# Side-chain swaps in a nanobody against a DUF2187 family protein

Target, a DUF2187 family protein from Bacillaceae: MRSEKRLLHNHSAVKIGDMIKWEREVIQQRQKENVTLTGEVIKINENSVIVRLLDPTLTKLLRIENDLTNVHHNRYSILTS

Starting nanobody, numbered sequentially along the chain: QVQLQESGGGLVQAGGSLRLTCALSERIGSLSRMGWFRQPPGKEREFVASLRVSDGRTHYTDSVKGRFTISRDNAENTLYLQMNSLKTEDTAVYYCAAFRPGYDLSAPSTTYWGQGTQVTVSS

All structures and binding outcomes here were predicted in silico, and none was measured.

1. The first design swapped histidine 59 to tryptophan in CDR2 and phenylalanine 99 to tryptophan in CDR3. His59 had rested against the target's Met19 and Leu79, and Phe99 against its Leu54. The pair was predicted to be beneficial and became the parent sequence. Trp59 extended to target Asp18, while Trp99 added a hydrogen bond to the Leu54 backbone. Indole offers both a broader face and an NH donor, which probably suited these partly hydrophobic patches.

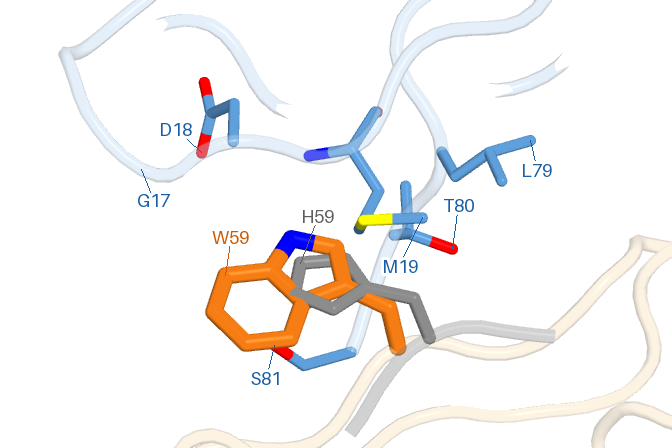
Histidine 59 to tryptophan near target Asp18, Met19 and Leu79, with the old side chain gray, the new one orange and target residues blue. Dashes in these pictures mark polar contacts in a single prediction; the discussion ignores those that don't recur across predictions.

2. In CDR3, proline 108 to leucine was combined with serine 109 to tyrosine. Pro108 had touched the target's Asn66, and Ser109 had hydrogen-bonded to its Arg52 and Asp67. The design was expected to reduce affinity and was dropped. Leu108 reached Asp67 and Tyr109 bonded to target Glu40, but the binder's Arg33 lost contacts. Added bulk or the loss of proline's rigidity may have unsettled the loop.

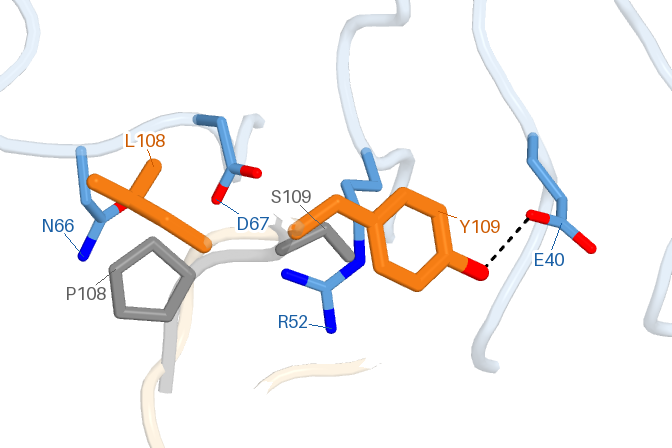
Proline 108 to leucine and serine 109 to tyrosine, with target Glu40, Arg52, Asn66 and Asp67.

3. Next came glycine 102 to arginine and threonine 110 to lysine, at CDR3 positions without steady target contact. Together they were expected to enhance affinity, and both entered the parent sequence. Arg102 formed a salt bridge with the target's Asp67 and lay against its Leu68 and Arg52, despite the latter's like charge. Lys110 only grazed Arg52, so the arginine seemed the likelier contributor, although neither swap was tested alone.

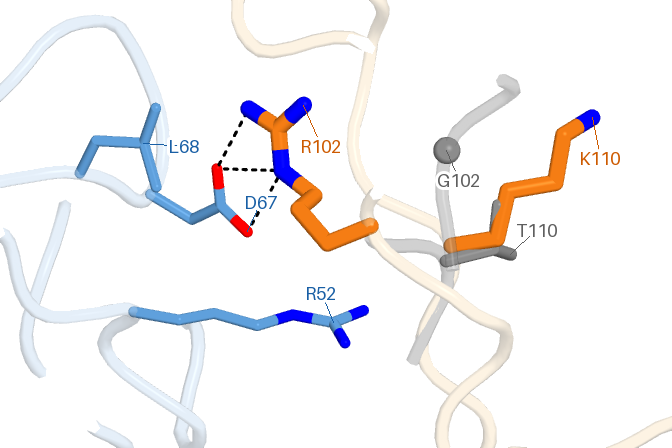
Glycine 102 to arginine and threonine 110 to lysine beside target Arg52, Asp67 and Leu68, with the old binder laid onto the new pose.

4. Leucine 105 to tryptophan accompanied serine 109 to tyrosine. Leu105 had lain against the target's Ile42 and Leu68, while Ser109 bonded to its Arg52 and Asp67. The prediction was deleterious, so the parent stood. Trp105 kept only Ile42, Tyr109 traded its Arg52 hydrogen bond for packing, and the binder's Trp99 lost its bond to target Leu54. Two large rings may have crowded CDR3.

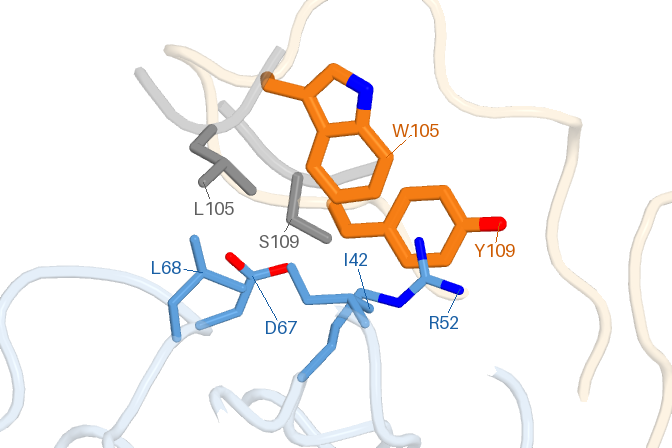
Leucine 105 to tryptophan and serine 109 to tyrosine, with target Ile42, Arg52, Asp67 and Leu68.

5. This design made serine 50 to aspartate in CDR2, tryptophan 99 to leucine and arginine 100 to glutamate. Ser50 had brushed the target's Met19, Trp99 had engaged its Arg52 and Leu54, and the Arg100 backbone had bonded to Arg52. Predicted to be strongly deleterious, the swaps were discarded. Leu99 preserved the packing but not the Leu54 hydrogen bond, and Glu100 scarcely reached Arg52. Asp50 pressed a charge against Met19, plausibly at a desolvation cost.

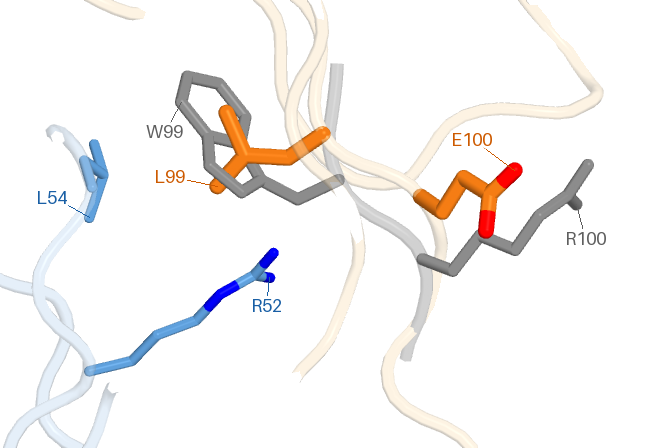
Tryptophan 99 to leucine and arginine 100 to glutamate, with target Arg52 and Leu54.

6. Serine 50 to glycine, threonine 58 to isoleucine and serine 109 to threonine were tried together. Ser50 had sat near the target's Met19, the Thr58 backbone in CDR2 had bonded to its Ser81, and Ser109 to its Arg52 and Asp67. The design was expected to reduce affinity sharply and was set aside. Ile58 kept the backbone bond and Thr109 held Asp67, but the binder's Arg33 and Phe47 left Met19, suggesting a shifted pose.

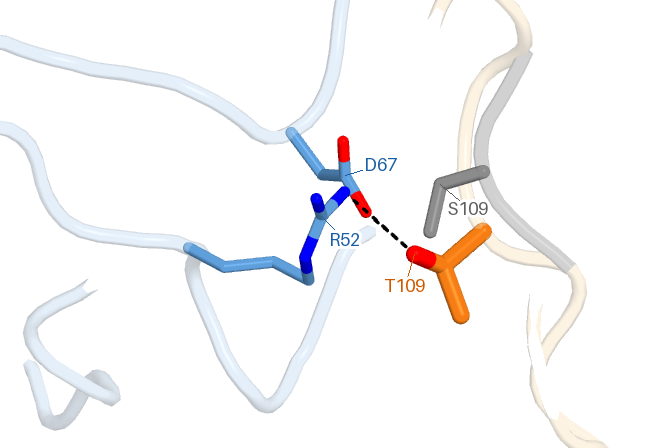
Serine 109 to threonine, with target Arg52 and Asp67.

7. Tryptophan 99 to glutamate and arginine 102 to proline replaced side chains that together contacted the target's Arg52, Leu54, Asp67 and Leu68. The pair was predicted to be severely deleterious and was not kept. No reliable bound arrangement emerged, so new contacts could not be assigned. Removing both an aromatic anchor and a salt bridge probably left CDR3 with too little grip.

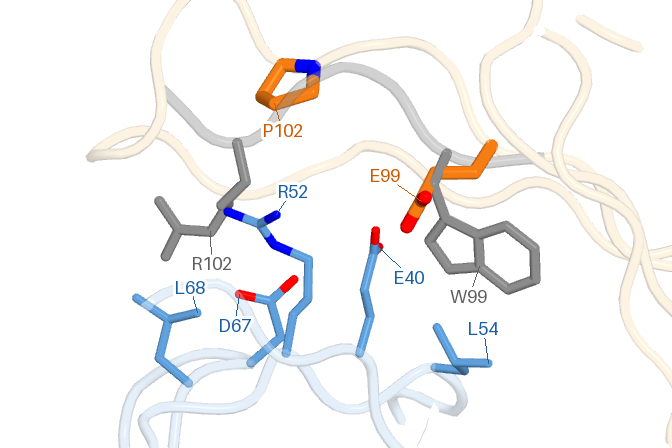
Tryptophan 99 to glutamate and arginine 102 to proline, with target Glu40, Arg52, Leu54, Asp67 and Leu68.

8. Arginine 33 to lysine, in CDR1, was paired with lysine 110 to leucine. Arg33 had made a salt bridge with the target's Glu40, touched its Met19 and bonded to its Gly17 backbone; Lys110 had been marginal. A large reduction in affinity was expected, and the parent remained. Lys33 kept the salt bridge but lost Gly17 and Met19, while Leu110 made no lasting contact. Charge alone apparently could not replace arginine's branched array of donors, though Leu110 may have contributed.

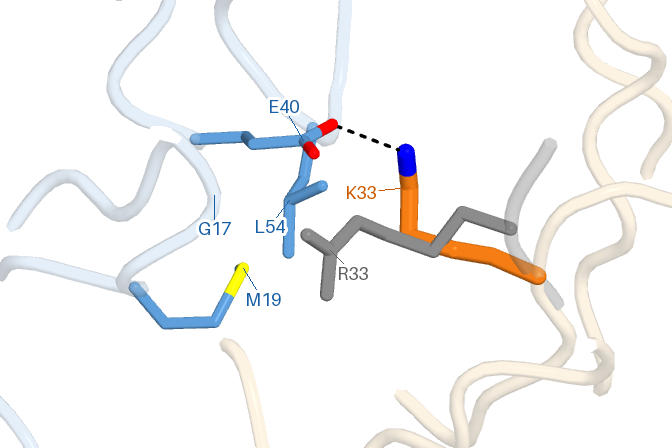
Arginine 33 to lysine, with target Gly17, Met19, Glu40 and Leu54.

9. Tryptophan 99 to glutamine and leucine 105 to histidine altered the residues facing the target's Arg52 and Leu54, and its Ile42 and Leu68, respectively. This design was predicted to be highly deleterious and was abandoned. Both replacements made only glancing contact, probably because polar side chains covered these leucines and the isoleucine poorly.

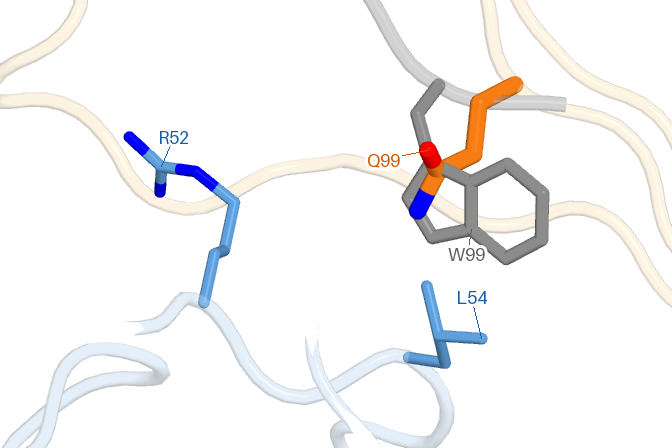
Tryptophan 99 to glutamine, with target Arg52 and Leu54.

10. Arginine 57 to tyrosine, in CDR2, came with serine 109 to threonine. Arg57 had formed a salt bridge with the target's Asp18, and Ser109 had bonded to its Arg52 and Asp67. The predicted effect was neutral, leaving the parent unchanged. Tyr57 settled against target Ser81, and Thr109 retained the Arg52 bond. The Asp18 bridge therefore looked dispensable, and design 6's decline more likely arose at position 50 or 58.

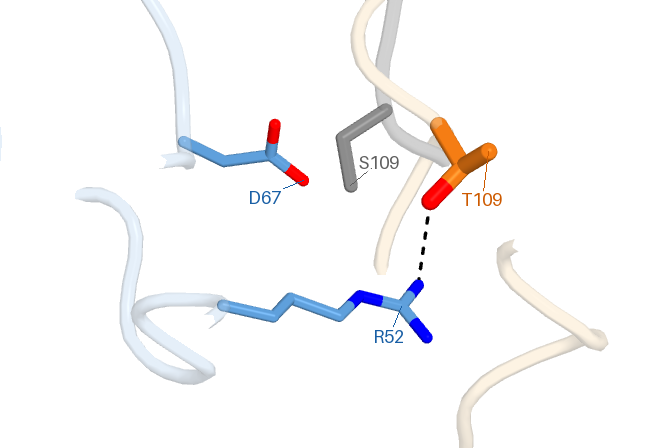
Serine 109 to threonine beside target Arg52 and Asp67.

11. Tryptophan 59 to histidine restored a starting residue, alongside threonine 111 to tyrosine in CDR3. Trp59 had spanned the target's Gly17, Asp18, Met19 and Leu79, whereas Thr111 had skimmed its Arg52, Leu54 and Pro56. The pair was expected to reduce affinity and went no further. Tyr111 leaned on Pro56, but His59 covered only Met19 and Leu79, consistent with a preference for the larger ring there.

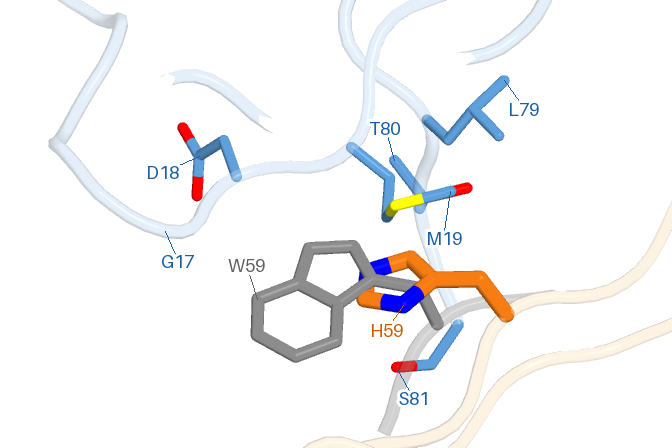
Tryptophan 59 to histidine, with target Gly17, Asp18, Met19 and Leu79.

12. In CDR3, the swaps were arginine 100 to asparagine, proline 101 to isoleucine and serine 106 to glycine. The Arg100 backbone had bonded to the target's Arg52, Pro101 had just reached that residue, and Ser106 had no stable partner. The combination was predicted to be beneficial and became the parent sequence. Ile101 met target Glu40 and the binder's Trp59 gained a hydrogen bond to target Asp18, while Asn100 and Gly106 made little or no contact. The loop may have reseated, but no single swap could be credited.

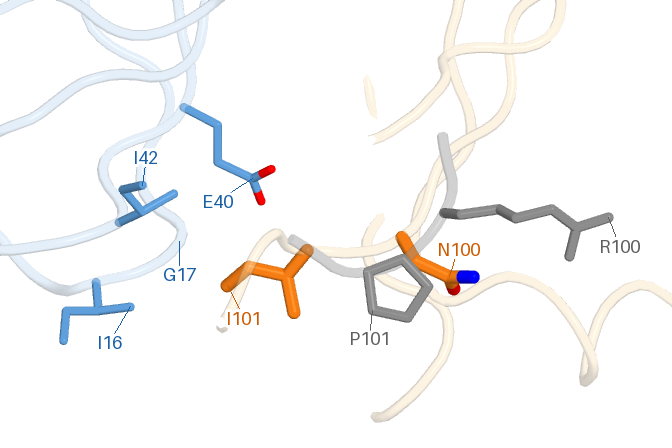
Arginine 100 to asparagine and proline 101 to isoleucine, with target Ile16, Gly17, Glu40 and Ile42.

13. Arginine 57 to serine was joined by serine 109 to aspartate. Arg57 by then only brushed the target's Asp18 and Leu79, while Ser109 bonded to its Arg52 through backbone and side chain. The design was predicted to be deleterious and was dropped. Neither new residue held a contact. Aspartate might have paired with Arg52, but nearby target Asp67 may have repelled it.

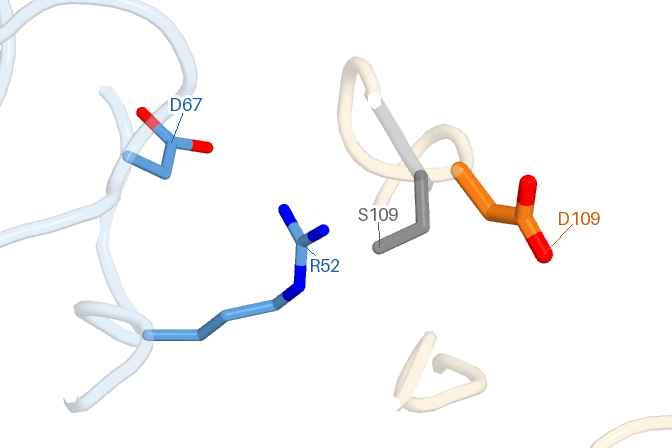
Serine 109 to aspartate, with target Arg52 and Asp67.

14. Isoleucine 101 to proline was combined with arginine 102 to asparagine. Ile101 had touched the target's Glu40, and Arg102 its Arg52, Leu68 and Asp67. Affinity was expected to stay about the same, and the parent was retained. Pro101 largely withdrew and the salt bridge disappeared, but the Asn102 backbone bonded to Arg52 and the binder's Tyr103 reached target Ile16 and Ile42. These gains presumably offset the losses.

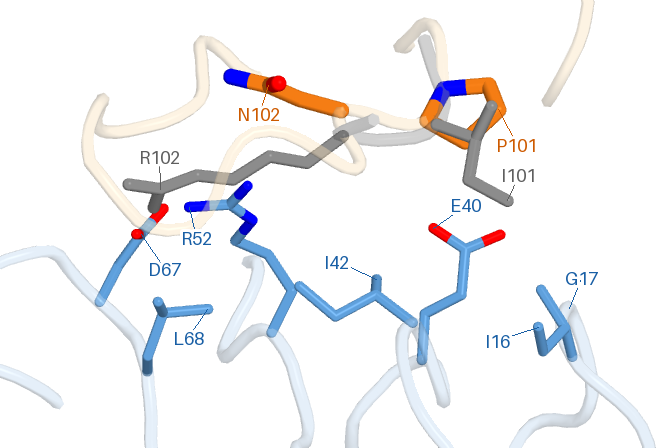
Isoleucine 101 to proline and arginine 102 to asparagine, with target Ile42, Arg52, Asp67 and Leu68.

15. Arginine 33 to serine and serine 50 to aspartate changed the salt-bridge partner of the target's Glu40 and a light contact with its Met19. The swaps were predicted to be strongly deleterious and were rejected. The binder had no dependable placement on the target. Losing a positive charge and adding a negative one probably suited this acidic neighborhood badly.

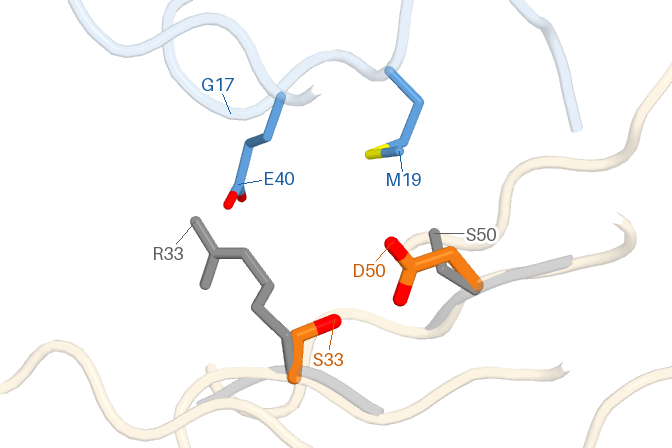
Arginine 33 to serine and serine 50 to aspartate near target Gly17, Met19 and Glu40, with the variant laid onto the earlier design's pose.

16. Isoleucine 101 to proline was next paired with serine 109 to proline. Ile101 had rested on the target's Glu40, and Ser109 had bonded to its Arg52. The design was predicted to be neutral and was not adopted. Pro101 hardly met Glu40, while Pro109 kept the backbone bond and lay against Arg52. Position 109 seemed to need a compact, uncharged residue more than a hydroxyl.

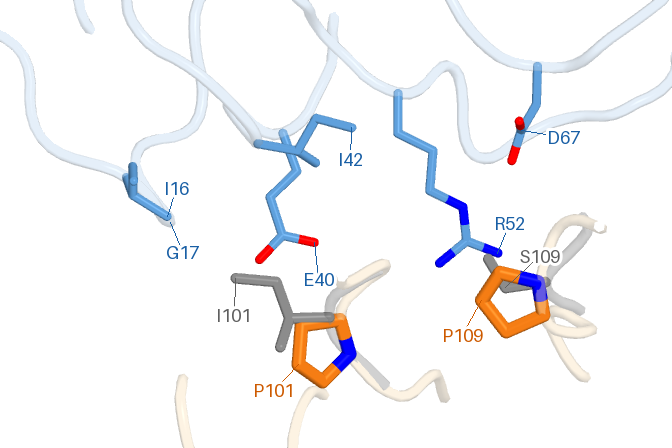
Isoleucine 101 to proline and serine 109 to proline, with target Glu40, Ile42, Arg52 and Asp67.

17. Threonine 58 to valine and asparagine 100 to alanine altered light contacts, the first with the target's Thr80 and Ser81, the second with its Arg52. They were expected to reduce affinity greatly, so the parent stayed. The Val58 backbone bonded to Ser81 and Ala100 lost touch, while the binder's Trp59 and Trp99 lost hydrogen bonds to target Asp18 and Glu40. The swapped residues' own contacts did not explain so large a change.

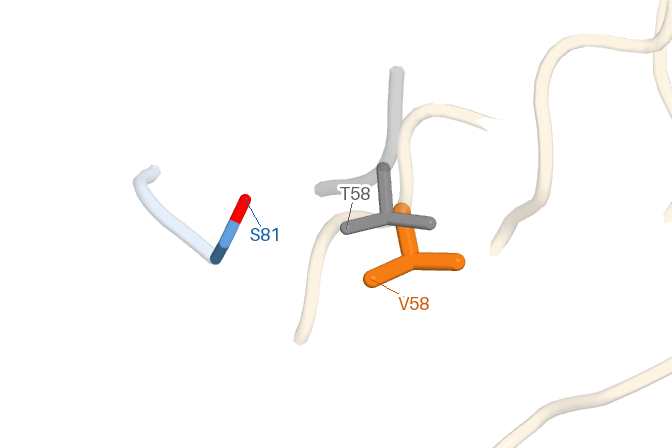
Threonine 58 to valine, with target Ser81.

18. This design carried arginine 33 to tyrosine, arginine 102 to threonine and leucine 105 to isoleucine. The arginines had bridged to the target's Glu40 and Asp67, respectively, and Leu105 had covered its Ile42 and Leu68. The set was predicted to be severely deleterious and was discarded. Tyr33 hydrogen-bonded to Glu40, Thr102 made only a backbone bond to target Arg52, and Ile105 lost Ile42. Since design 14 had tolerated losing Arg102, position 33 was the stronger suspect.

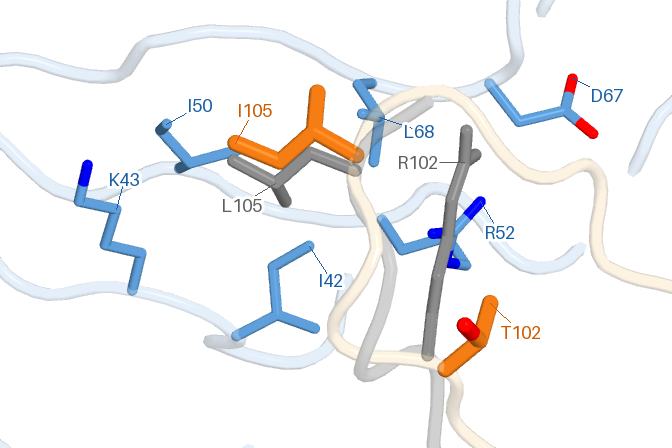
Arginine 102 to threonine and leucine 105 to isoleucine, with target Ile42, Arg52, Asp67 and Leu68.

19. Serine 50 to threonine accompanied arginine 102 to lysine. Ser50 had grazed the target's Met19, and Arg102 had engaged its Arg52, Asp67 and Leu68. The pair was expected to reduce affinity and was not kept. Lys102 made a backbone bond to Arg52 but no salt bridge. Thr50 pressed against Met19 while the binder's Phe47 lost that contact, perhaps displaced by the added methyl.

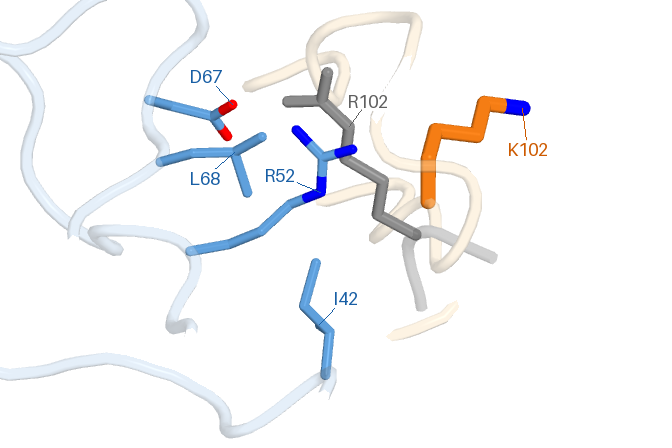
Arginine 102 to lysine, with target Ile42, Arg52, Asp67 and Leu68.

Design 12 was the best overall, with a confidently modelled interface and far better predicted binding than the start. It carried Trp59, Trp99, Asn100, Ile101, Arg102, Gly106 and Lys110.

Final sequence: QVQLQESGGGLVQAGGSLRLTCALSERIGSLSRMGWFRQPPGKEREFVASLRVSDGRTWYTDSVKGRFTISRDNAENTLYLQMNSLKTEDTAVYYCAAWNIRYDLGAPSKTYWGQGTQVTVSS

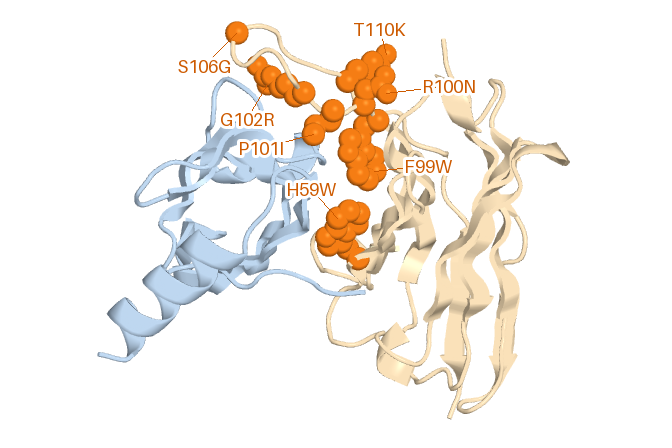
The whole final complex, with the target pale blue, the binder pale orange and side chains that differ from the start as orange spheres.

The predictions favored a binder that covered the target's hydrophobic patches and paired with the charges beside them. That meant tryptophan at 59 over target Met19 and Leu79, tryptophan at 99 between Leu54 and Glu40, arginine at 33 against Glu40, and leucine at 105 over Ile42 and Leu68. Arg102 suited target Asp67, although asparagine was tolerated alongside Pro101. The unchanged framework also carried the modelled interface: Phe37, Phe47 and Trp113 supplied aromatic packing, while Arg45 and Asp62 formed salt bridges with target Asp55 and Lys21.

Because swaps always came in groups, the cautions rest on patterns. The predictions favored keeping Ser50 and Thr58 and a compact, uncharged residue at 109, and allowed some latitude at 57 and 101. They disfavored replacing Arg33, shrinking either tryptophan, altering Leu105, and placing tyrosine at 109 or acidic side chains at 50, 99 or 109.